Client: Which surface does this antibody Fv cover on its target, a CSD domain-containing protein from Aspergillus?

The target sequence: MPQGVVVFFDPQGYGVISQDSSEQKFPFYGTDIVVGEDEEPSFPHPTTKVQFEVEEQDGQKLAVKIKFIN

The starting Fv: VH: EVKLEESGGGLVQPGGSMKLSCVASRFTFSKHYMNWVRQSPEKGLEWVAQIRDKSKNYATHYAESVKGRFTISRDDSKSSVYLQMNNLRAEDTGIYYCTGGYFQNWGQGTLVTVSA VL: DIVMTQAAPSVPVTPGESVSISCRSSKSLLRNDGYSDLYWFLQRPGQSPQLLIYRASLRYSGVPDRFSGSGSGTAFTLRISRVEAEDVGVYYCMQNLEKPYTFGAGTKLELK

Co-folded model of the target and the binder:
């Protein structure tokens, strides 16, 4: 699974992840962060380390199924 | 630039019902959780309810004081979130705001007055 | 429920001076990523609340850099340098670590 860091996340609900090995950038929505039913959404900040998948939606590659890692 | 606009408030008797609406513009509404927060002089700001997005099966959560009486819902095609309020009590009086999932945007509020 | 305490109900300030507003939580707001789930809002007279600071220290888009947040865990401070007339209003802290999300009672900033 790709890993990277959050470059920024705007409280408007979207952000960008930079993949560690390639530095390729992937936009993401906050709602694509994986949370359990009773978990509060984690608020990503710059440098938050993440694991993610890439999906193509409307011709754009997005980071999805985003999981915070230490 | 994001706009949230609440409506549907007014005067209602105890035990009555009322439905609030909030229309969002200028953002991708379907990709956001939405909240209702109310404000009164006696209790200050109180979170009331949340509805999550489609990827979370539109899960809903409520403050204990409103469980069983209030229902939050949304219609993504109309960029709208709603609060159905039943069995209203005097302590439900206040200004009701809709807000984004990160509380980044707030509407102007709609006043609900529960009084005999 | 997490109780949010703002001990000062009001703070007088002279324009151009700096001021600090305190907030404490009854439980640590620290997440395992090293940030605390603490938010600051300003409610100007006759307006709805507006977000200033999120995650204790991150400035929301468009907020002047004279606003800064600090603290971690259970104790937090909002600092306003070079206070201007437009900064008048009530400042609220809030936590969203767990439901129910809870707010402080507010601290009113007044020009003297």
């Amino acid at each position: 699974m790709p890993q990277g860091v959050v470059v920024f996340f705007d409280p408007q609900g979207y952000g960008v992840i930079s993949q560690d090995s390639s530095e390729q950038k992937f936009p993401f929505y906050g709602t694509d962060i994986v949370v359990g039913e009773d978990e509060e959404p984690s608020f990503p900040h710059p440098t938050t380390k993440v694991q993610f998948e890439v999906e193509e939606q409307d011709g754009q590659k997005l980071a999805v199924k985003i999981k915070f890692i230490n | 630039e994001v706009k949230l606009e609440e409506s549907g408030g007014g005067l209602v008797q105890p035990g009555g019902s009322m439905k609030l609406s909030c229309v969002a513009s200028r953002f991708t509404f379907s990709k956001h959780y939405m909240n209702w927060v109310r404000q009164s002089p006696e209790k200050g700001l109180e979170w009331v309810a949340q509805i999550r997005d489609k990827s979370k099966n539109y899960a809903t959560h409520y403050a204990e004081s409103v469980k069983g009486r209030f229902t939050i819902s949304r219609d993504d095609s109309k960029s709208s979130v709603y609060l159905q309020m039943n069995n209203l009590r005097a302590e439900d009086t206040g200004i009701y705001y809709c807000t984004g999932g990160y509380f980044q945007n707030w509407g102007q509020g709609t006043l609900v007055t529960v009084s005999a | 429920d997490i109780v949010m305490t703002q001990a000062a109900p009001s703070v007088p300030v002279t324009p151009g001076e700096s001021v600090s507003i305190s907030c404490r939580s009854s439980k640590s707001l620290l997440r395992n990523d090293g940030y605390s789930d603490l938010y600051w809002f300003l409610q100007r007279p006759g307006q709805s609340p507006q977000l200033l600071i999120y995650r204790a220290s991150l400035r929301y888009s468009g907020v002047p850099d004279r606003f800064s947040g600090s603290g971690s865990g259970t104790a937090f401070t909002l600092r306003i340098s070079r206070v201007e007339a437009e900064d008048v209003g009530v400042y609220y802290c809030m936590q969203n670590l767990e439901k129910p999300y809870t707010f402080g009672a507010g601290t009113k900033l007044e020009l003297k």

Consultant: It covers a hydrophobic patch of Phe9, Pro11 and Phe43, a neighbouring area around Tyr29 and Thr31, and an acidic loop running through Glu40 toward His45. All structures and outcomes here are computed predictions, not measurements. Binder residues always carry VH or VL, unlabelled residues are the target's, and numbering is sequential along each chain. Each trial is compared with the parent, the best design so far.

Client: Does binding survive VL Y60P intact?

Consultant: Yes, and it is predicted to improve, so this becomes the parent. In CDR-L2, proline gives up tyrosine's hydrogen bond to Gln12 but still rests against Pro11, which may suit a compact nonpolar ring. Elsewhere, VH Thr28 engages Tyr29 and VH Lys31 gains a salt bridge with Asp32.

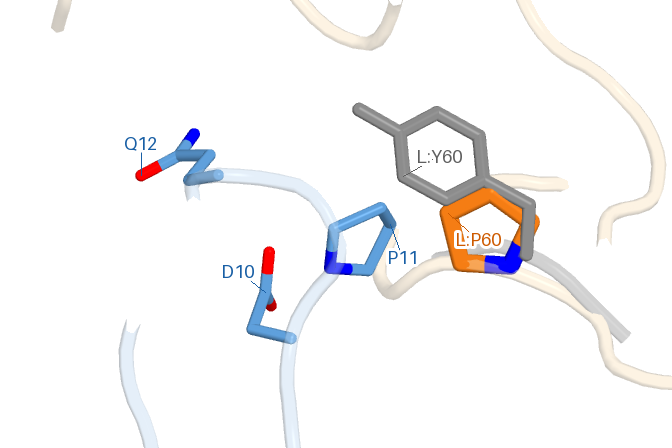
VL Y60P, with the old side chain gray, the new one orange, and target residues Asp10, Pro11 and Gln12 blue. Each close-up shows one of several predicted models, with close polar atoms joined by dashes; some don't hold up in repeat predictions, and the text doesn't count them.

Client: With VH Y102V, would the binder hold the target more firmly?

Consultant: No, less firmly in the model, and the parent stays. This CDR-H3 tyrosine spans Phe9, Gly13 and Phe43, whereas valine reaches only Phe43, probably being too short to cover the patch. CDR-H2 contacts with Thr31 also disappear.

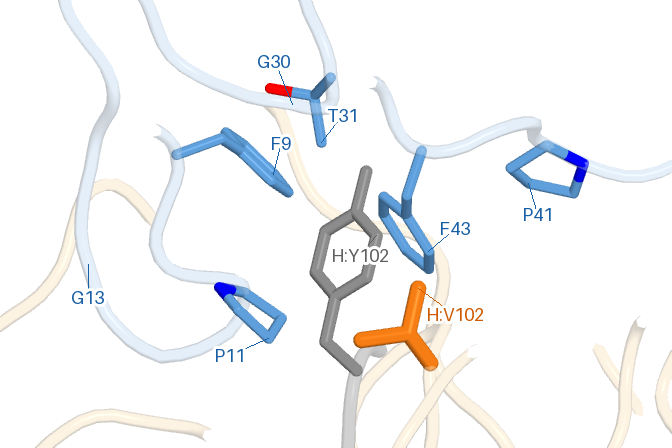
VH Y102V near target residues Phe9, Gly13 and Phe43.

Client: How's binding affected by VL P60Q?

Consultant: Very negatively, by prediction, so proline stays. The glutamine variant cannot be placed reliably on the target, leaving no contacts to compare. Perhaps a flexible polar chain suits Pro11 less than either a proline or a tyrosine ring.

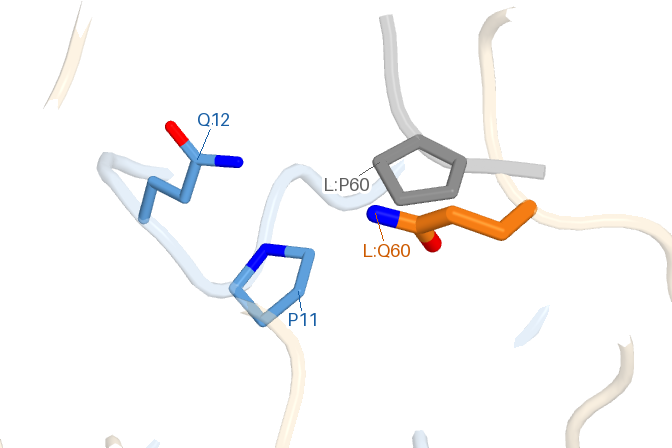
VL P60Q beside the target's Pro11 and Gln12.

Client: Does binding survive VH Y102W + VL R55Y intact?

Consultant: No, it is predicted to weaken, and neither is kept. Tryptophan trades Gly13 for Pro11 and Pro41. The new CDR-L2 tyrosine keeps arginine's Phe43 contacts and adds His45. However, hydrogen bonds from VH Thr28 to Tyr29 and VL Arg31 to the Pro41 backbone vanish. Neither substitution can be blamed alone.

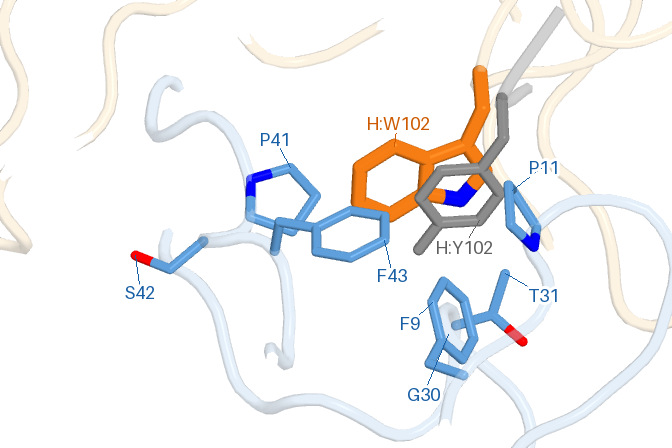
VH Y102W among target residues Phe9, Pro11, Pro41 and Phe43.

Client: Would VL D37E give a firmer hold?

Consultant: No, the modelled hold is about as firm as before, and the parent stays. The CDR-L1 aspartate has no stable target contact, and the longer glutamate only grazes Ser42.

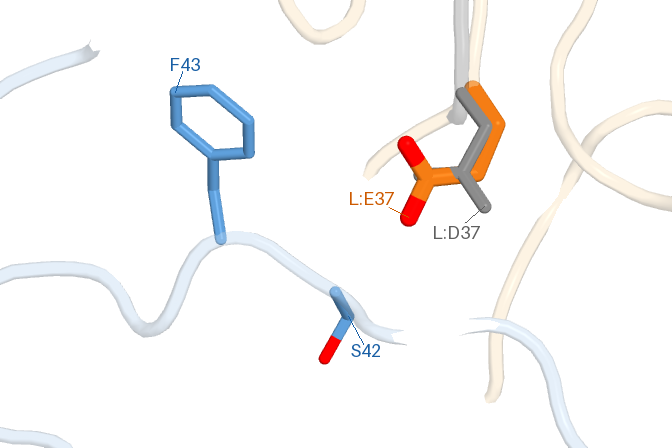
VL D37E near the target's Ser42 and Phe43.

Client: How's binding affected by VL R31E?

Consultant: Negatively, with a large predicted loss, so arginine stays. From CDR-L1, it hydrogen-bonds to the backbone of Glu40 and Pro41, while the variant yields no trustworthy complex. Glutamate's side chain cannot donate such bonds, and the acidic loop probably repels it.

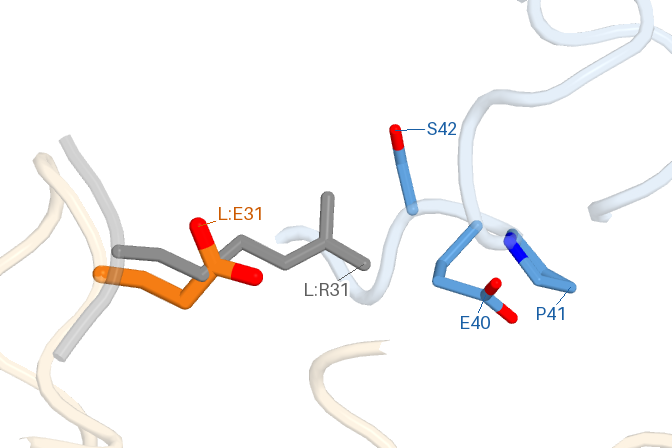
VL R31E with target residues Glu40, Pro41 and Ser42.

Client: Does binding survive VH K56N?

Consultant: Yes, and the prediction improves, making this the parent. In CDR-H2, asparagine retains lysine's hydrogen bond to the Thr31 backbone and drops its contact with Val35. A short polar side chain seems sufficient, though the contacts don't explain the gain.

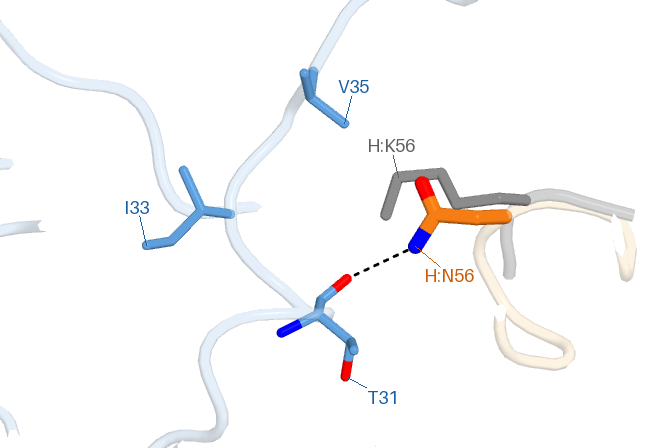
VH K56N near the target's Thr31, Ile33 and Val35.

Client: Would the binder hold on more firmly with VH Q104P?

Consultant: No, predicted binding is about the same, so glutamine stays. Both residues lie against Pro11 and Gln12 from CDR-H3, suggesting that the side-chain amide adds little.

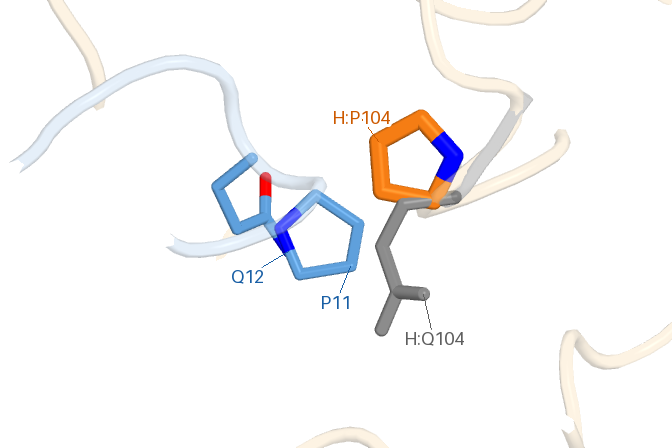
VH Q104P beside target residues Pro11 and Gln12.

Client: How's binding affected by VL Y54L?

Consultant: Positively, in the model, and leucine is carried forward. This framework position still contacts Pro11 and Phe43. VL Leu58 now reaches Phe43 too, while VH Tyr102 loses contact with Pro11. The smaller hydrophobic side chain may let CDR-L2 settle more snugly on the patch.

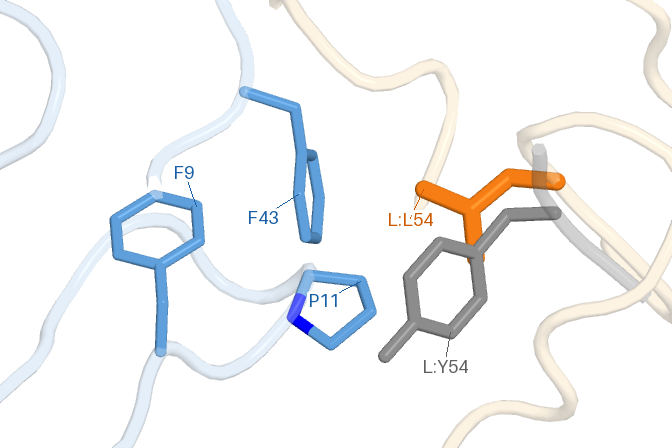
VL Y54L with the target's Phe9, Pro11 and Phe43.

Client: Does binding survive VL L54E intact?

Consultant: No, it is predicted to weaken sharply, so leucine stays. Glutamate keeps Phe43 but loses Pro11, and burying a charge on this hydrophobic surface is probably costly. Other contacts shift too, and the salt bridge from VH Lys31 to Asp32 breaks.

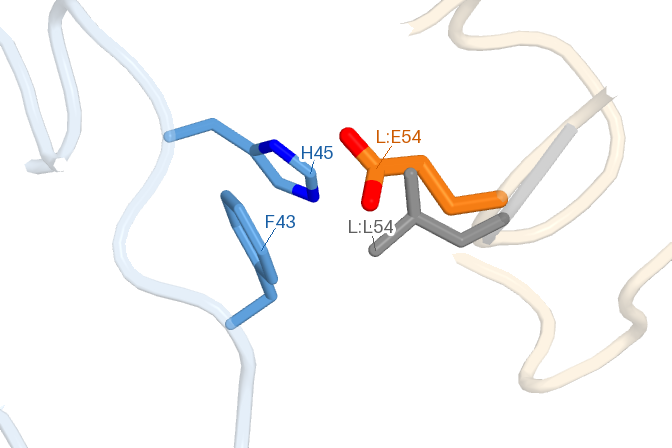
VL L54E near target residues Phe43 and His45, with the old binder laid onto the new pose.

Client: Would VL Y101F tighten the hold?

Consultant: No, the computed hold is looser, and tyrosine stays. Phenylalanine still sits against Glu40 from CDR-L3 but lacks the hydroxyl that hydrogen-bonds to it. Added packing elsewhere on His45 and Glu40 apparently fails to compensate.

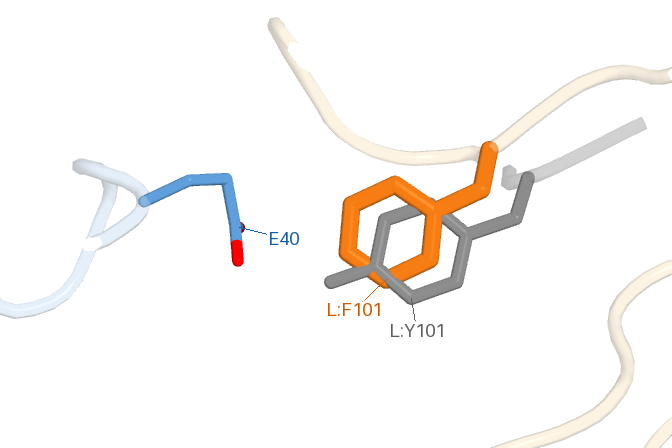
VL Y101F beside the target's Glu40.

Client: How's binding affected by VH Y102W + VL Y35T?

Consultant: Negatively, by prediction, so the parent stays. Tryptophan again exchanges Gly13 for Pro11 and Pro41, while threonine in CDR-L1 only brushes His45, where tyrosine has a full contact. VL Leu54 also loses Pro11, and VL Arg55 its hydrogen bond to His45. Either the added bulk or the missing ring could be responsible.

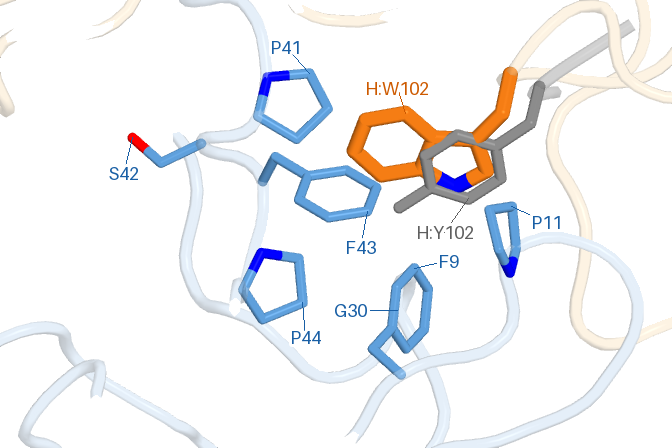
VH Y102W near target residues Phe9, Pro11, Pro41 and Phe43.

Client: Does binding come through VH T28E intact?

Consultant: No, it weakens in the model, and threonine stays. Both side chains touch and hydrogen-bond to Tyr29 from CDR-H1. However, nearby VH Lys31 loses its bonds to Thr31 and Asp32, and VL Arg55 its bond to His45. The added negative charge may disturb the lysine's pairing.

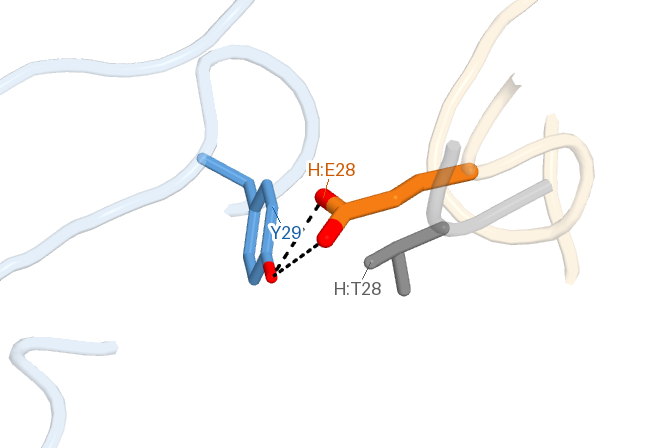
VH T28E beside the target's Tyr29.

Client: With VL Y35L, would the binder hold on more firmly?

Consultant: No, far less firmly by prediction, so tyrosine stays. Leucine still meets His45, but VL Arg55 loses its hydrogen bond there, VL Arg31 its bond to Ser42, and VH Lys31 its salt bridge. A flat ring may position His45 better, though the contacts only partly explain so large a loss.

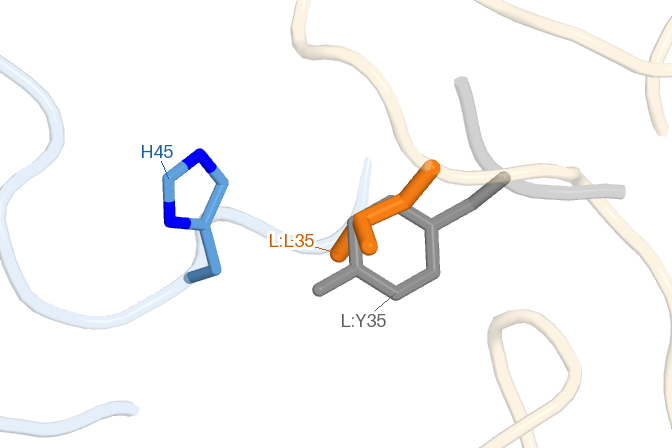
VL Y35L beside the target's His45.

Client: How's binding affected by VH D53V + VH Q104A?

Consultant: Positively, in the prediction, and both enter the parent. Valine keeps aspartate's contact with Thr31 from CDR-H2, while alanine keeps Pro11 and releases Gln12. VH Tyr102 regains Pro11, although hydrogen bonds from VH Asn56 to Thr31 and VL Arg31 to Ser42 go. Small nonpolar groups may be easier to bury here, but the trial doesn't separate the two substitutions.

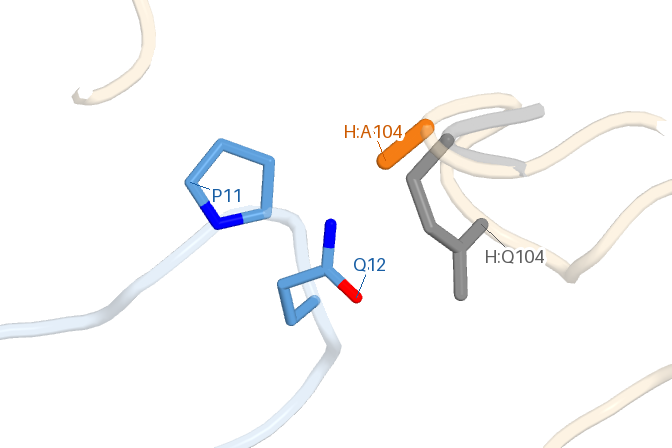
VH Q104A with target residues Pro11 and Gln12.

Client: Does binding survive VH S55G?

Consultant: Yes, it is predicted to remain intact but no better, so serine stays. Glycine removes only a glancing CDR-H2 contact with Thr31 and Asp32, and VH His32 picks up Gly13.

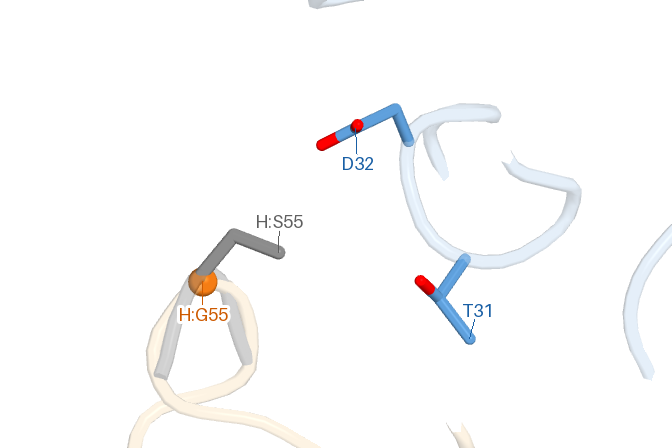
VH S55G near the target's Thr31 and Asp32.

Client: Would VH Y102Q + VL Y35F give a firmer hold?

Consultant: No, the expected hold is far weaker, and neither is kept. Glutamine retains Pro11 and Phe43 but loses Phe9 and Gly13, while phenylalanine still lies against His45. Hydrogen bonds to Tyr29 and His45 disappear elsewhere, as does VL Leu58's contact with Phe43. Poorer coverage of the hydrophobic patch is a plausible cause, but either substitution could contribute.

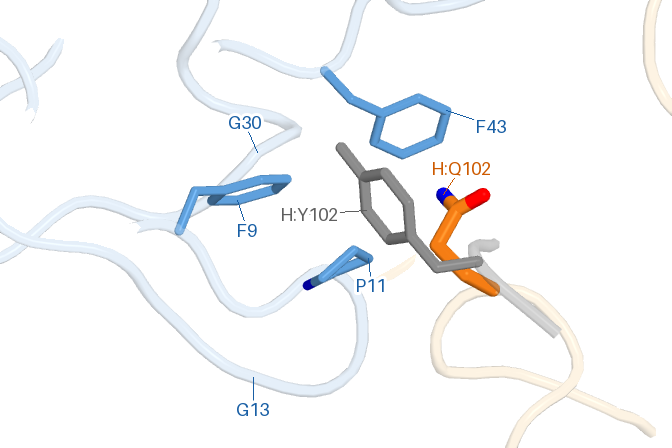
VH Y102Q among target residues Phe9, Pro11, Gly13 and Phe43.

Client: How's binding affected by VL Y101N?

Consultant: Very negatively, in the model, so tyrosine stays. Asparagine loses both the hydrogen bond and the packing at Glu40, and VH Ala59 leaves Glu37. Together with the phenylalanine trial, this suggests that both ring and hydroxyl matter.

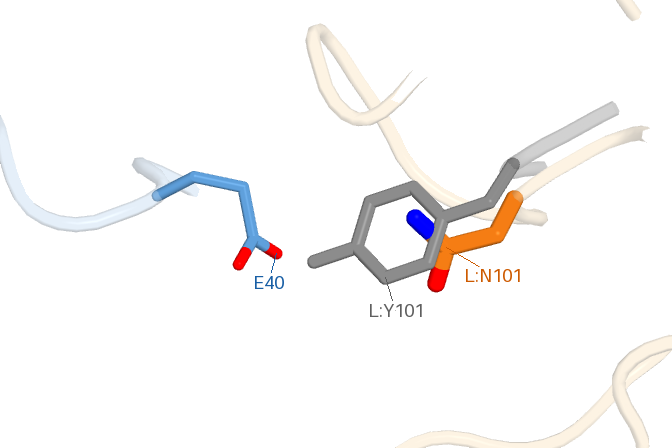
VL Y101N near the target's Glu40.

Client: Which design is best overall?

Consultant: The one carrying VH K56N + VH D53V + VH Q104A + VL Y60P + VL Y54L. It is predicted to bind far better than the start, with a confidently modelled interface.

Its sequences: VH: EVKLEESGGGLVQPGGSMKLSCVASRFTFSKHYMNWVRQSPEKGLEWVAQIRVKSNNYATHYAESVKGRFTISRDDSKSSVYLQMNNLRAEDTGIYYCTGGYFANWGQGTLVTVSA VL: DIVMTQAAPSVPVTPGESVSISCRSSKSLLRNDGYSDLYWFLQRPGQSPQLLILRASLRPSGVPDRFSGSGSGTAFTLRISRVEAEDVGVYYCMQNLEKPYTFGAGTKLELK

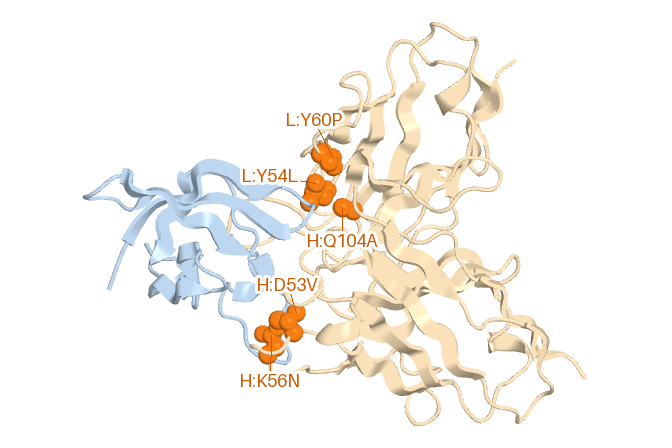
The whole final complex, with the target pale blue, the binder pale orange, and side chains that differ from the start as orange spheres.

Client: What does this target want from a binder?

Consultant: The predictions favor nonpolar cover over Phe9, Pro11 and Phe43, with VH Tyr102 spanning the patch and the more compact VL Leu54 and VL Pro60 alongside. At Glu40 they favor hydrogen-bond donors and positive charge, supplied by VL Tyr101, VL Arg31 and VL Lys99. His45 pairs with the ring of VL Tyr35 and with VL Arg55. Around Tyr29, Thr31 and Asp32, they favor the short, neutral VH Thr28 and VH Asn56, with VH Lys31 providing a salt bridge. The small nonpolar VH Val53 and VH Ala104 are supported as a pair.

They argue against glutamate at VL 31, VL 54 or VH 28, glutamine at VL 60, and shrinking the tyrosines at VH 102, VL 35 or VL 101. Tryptophan at VH 102 also looks unfavorable, though it appears only alongside other substitutions.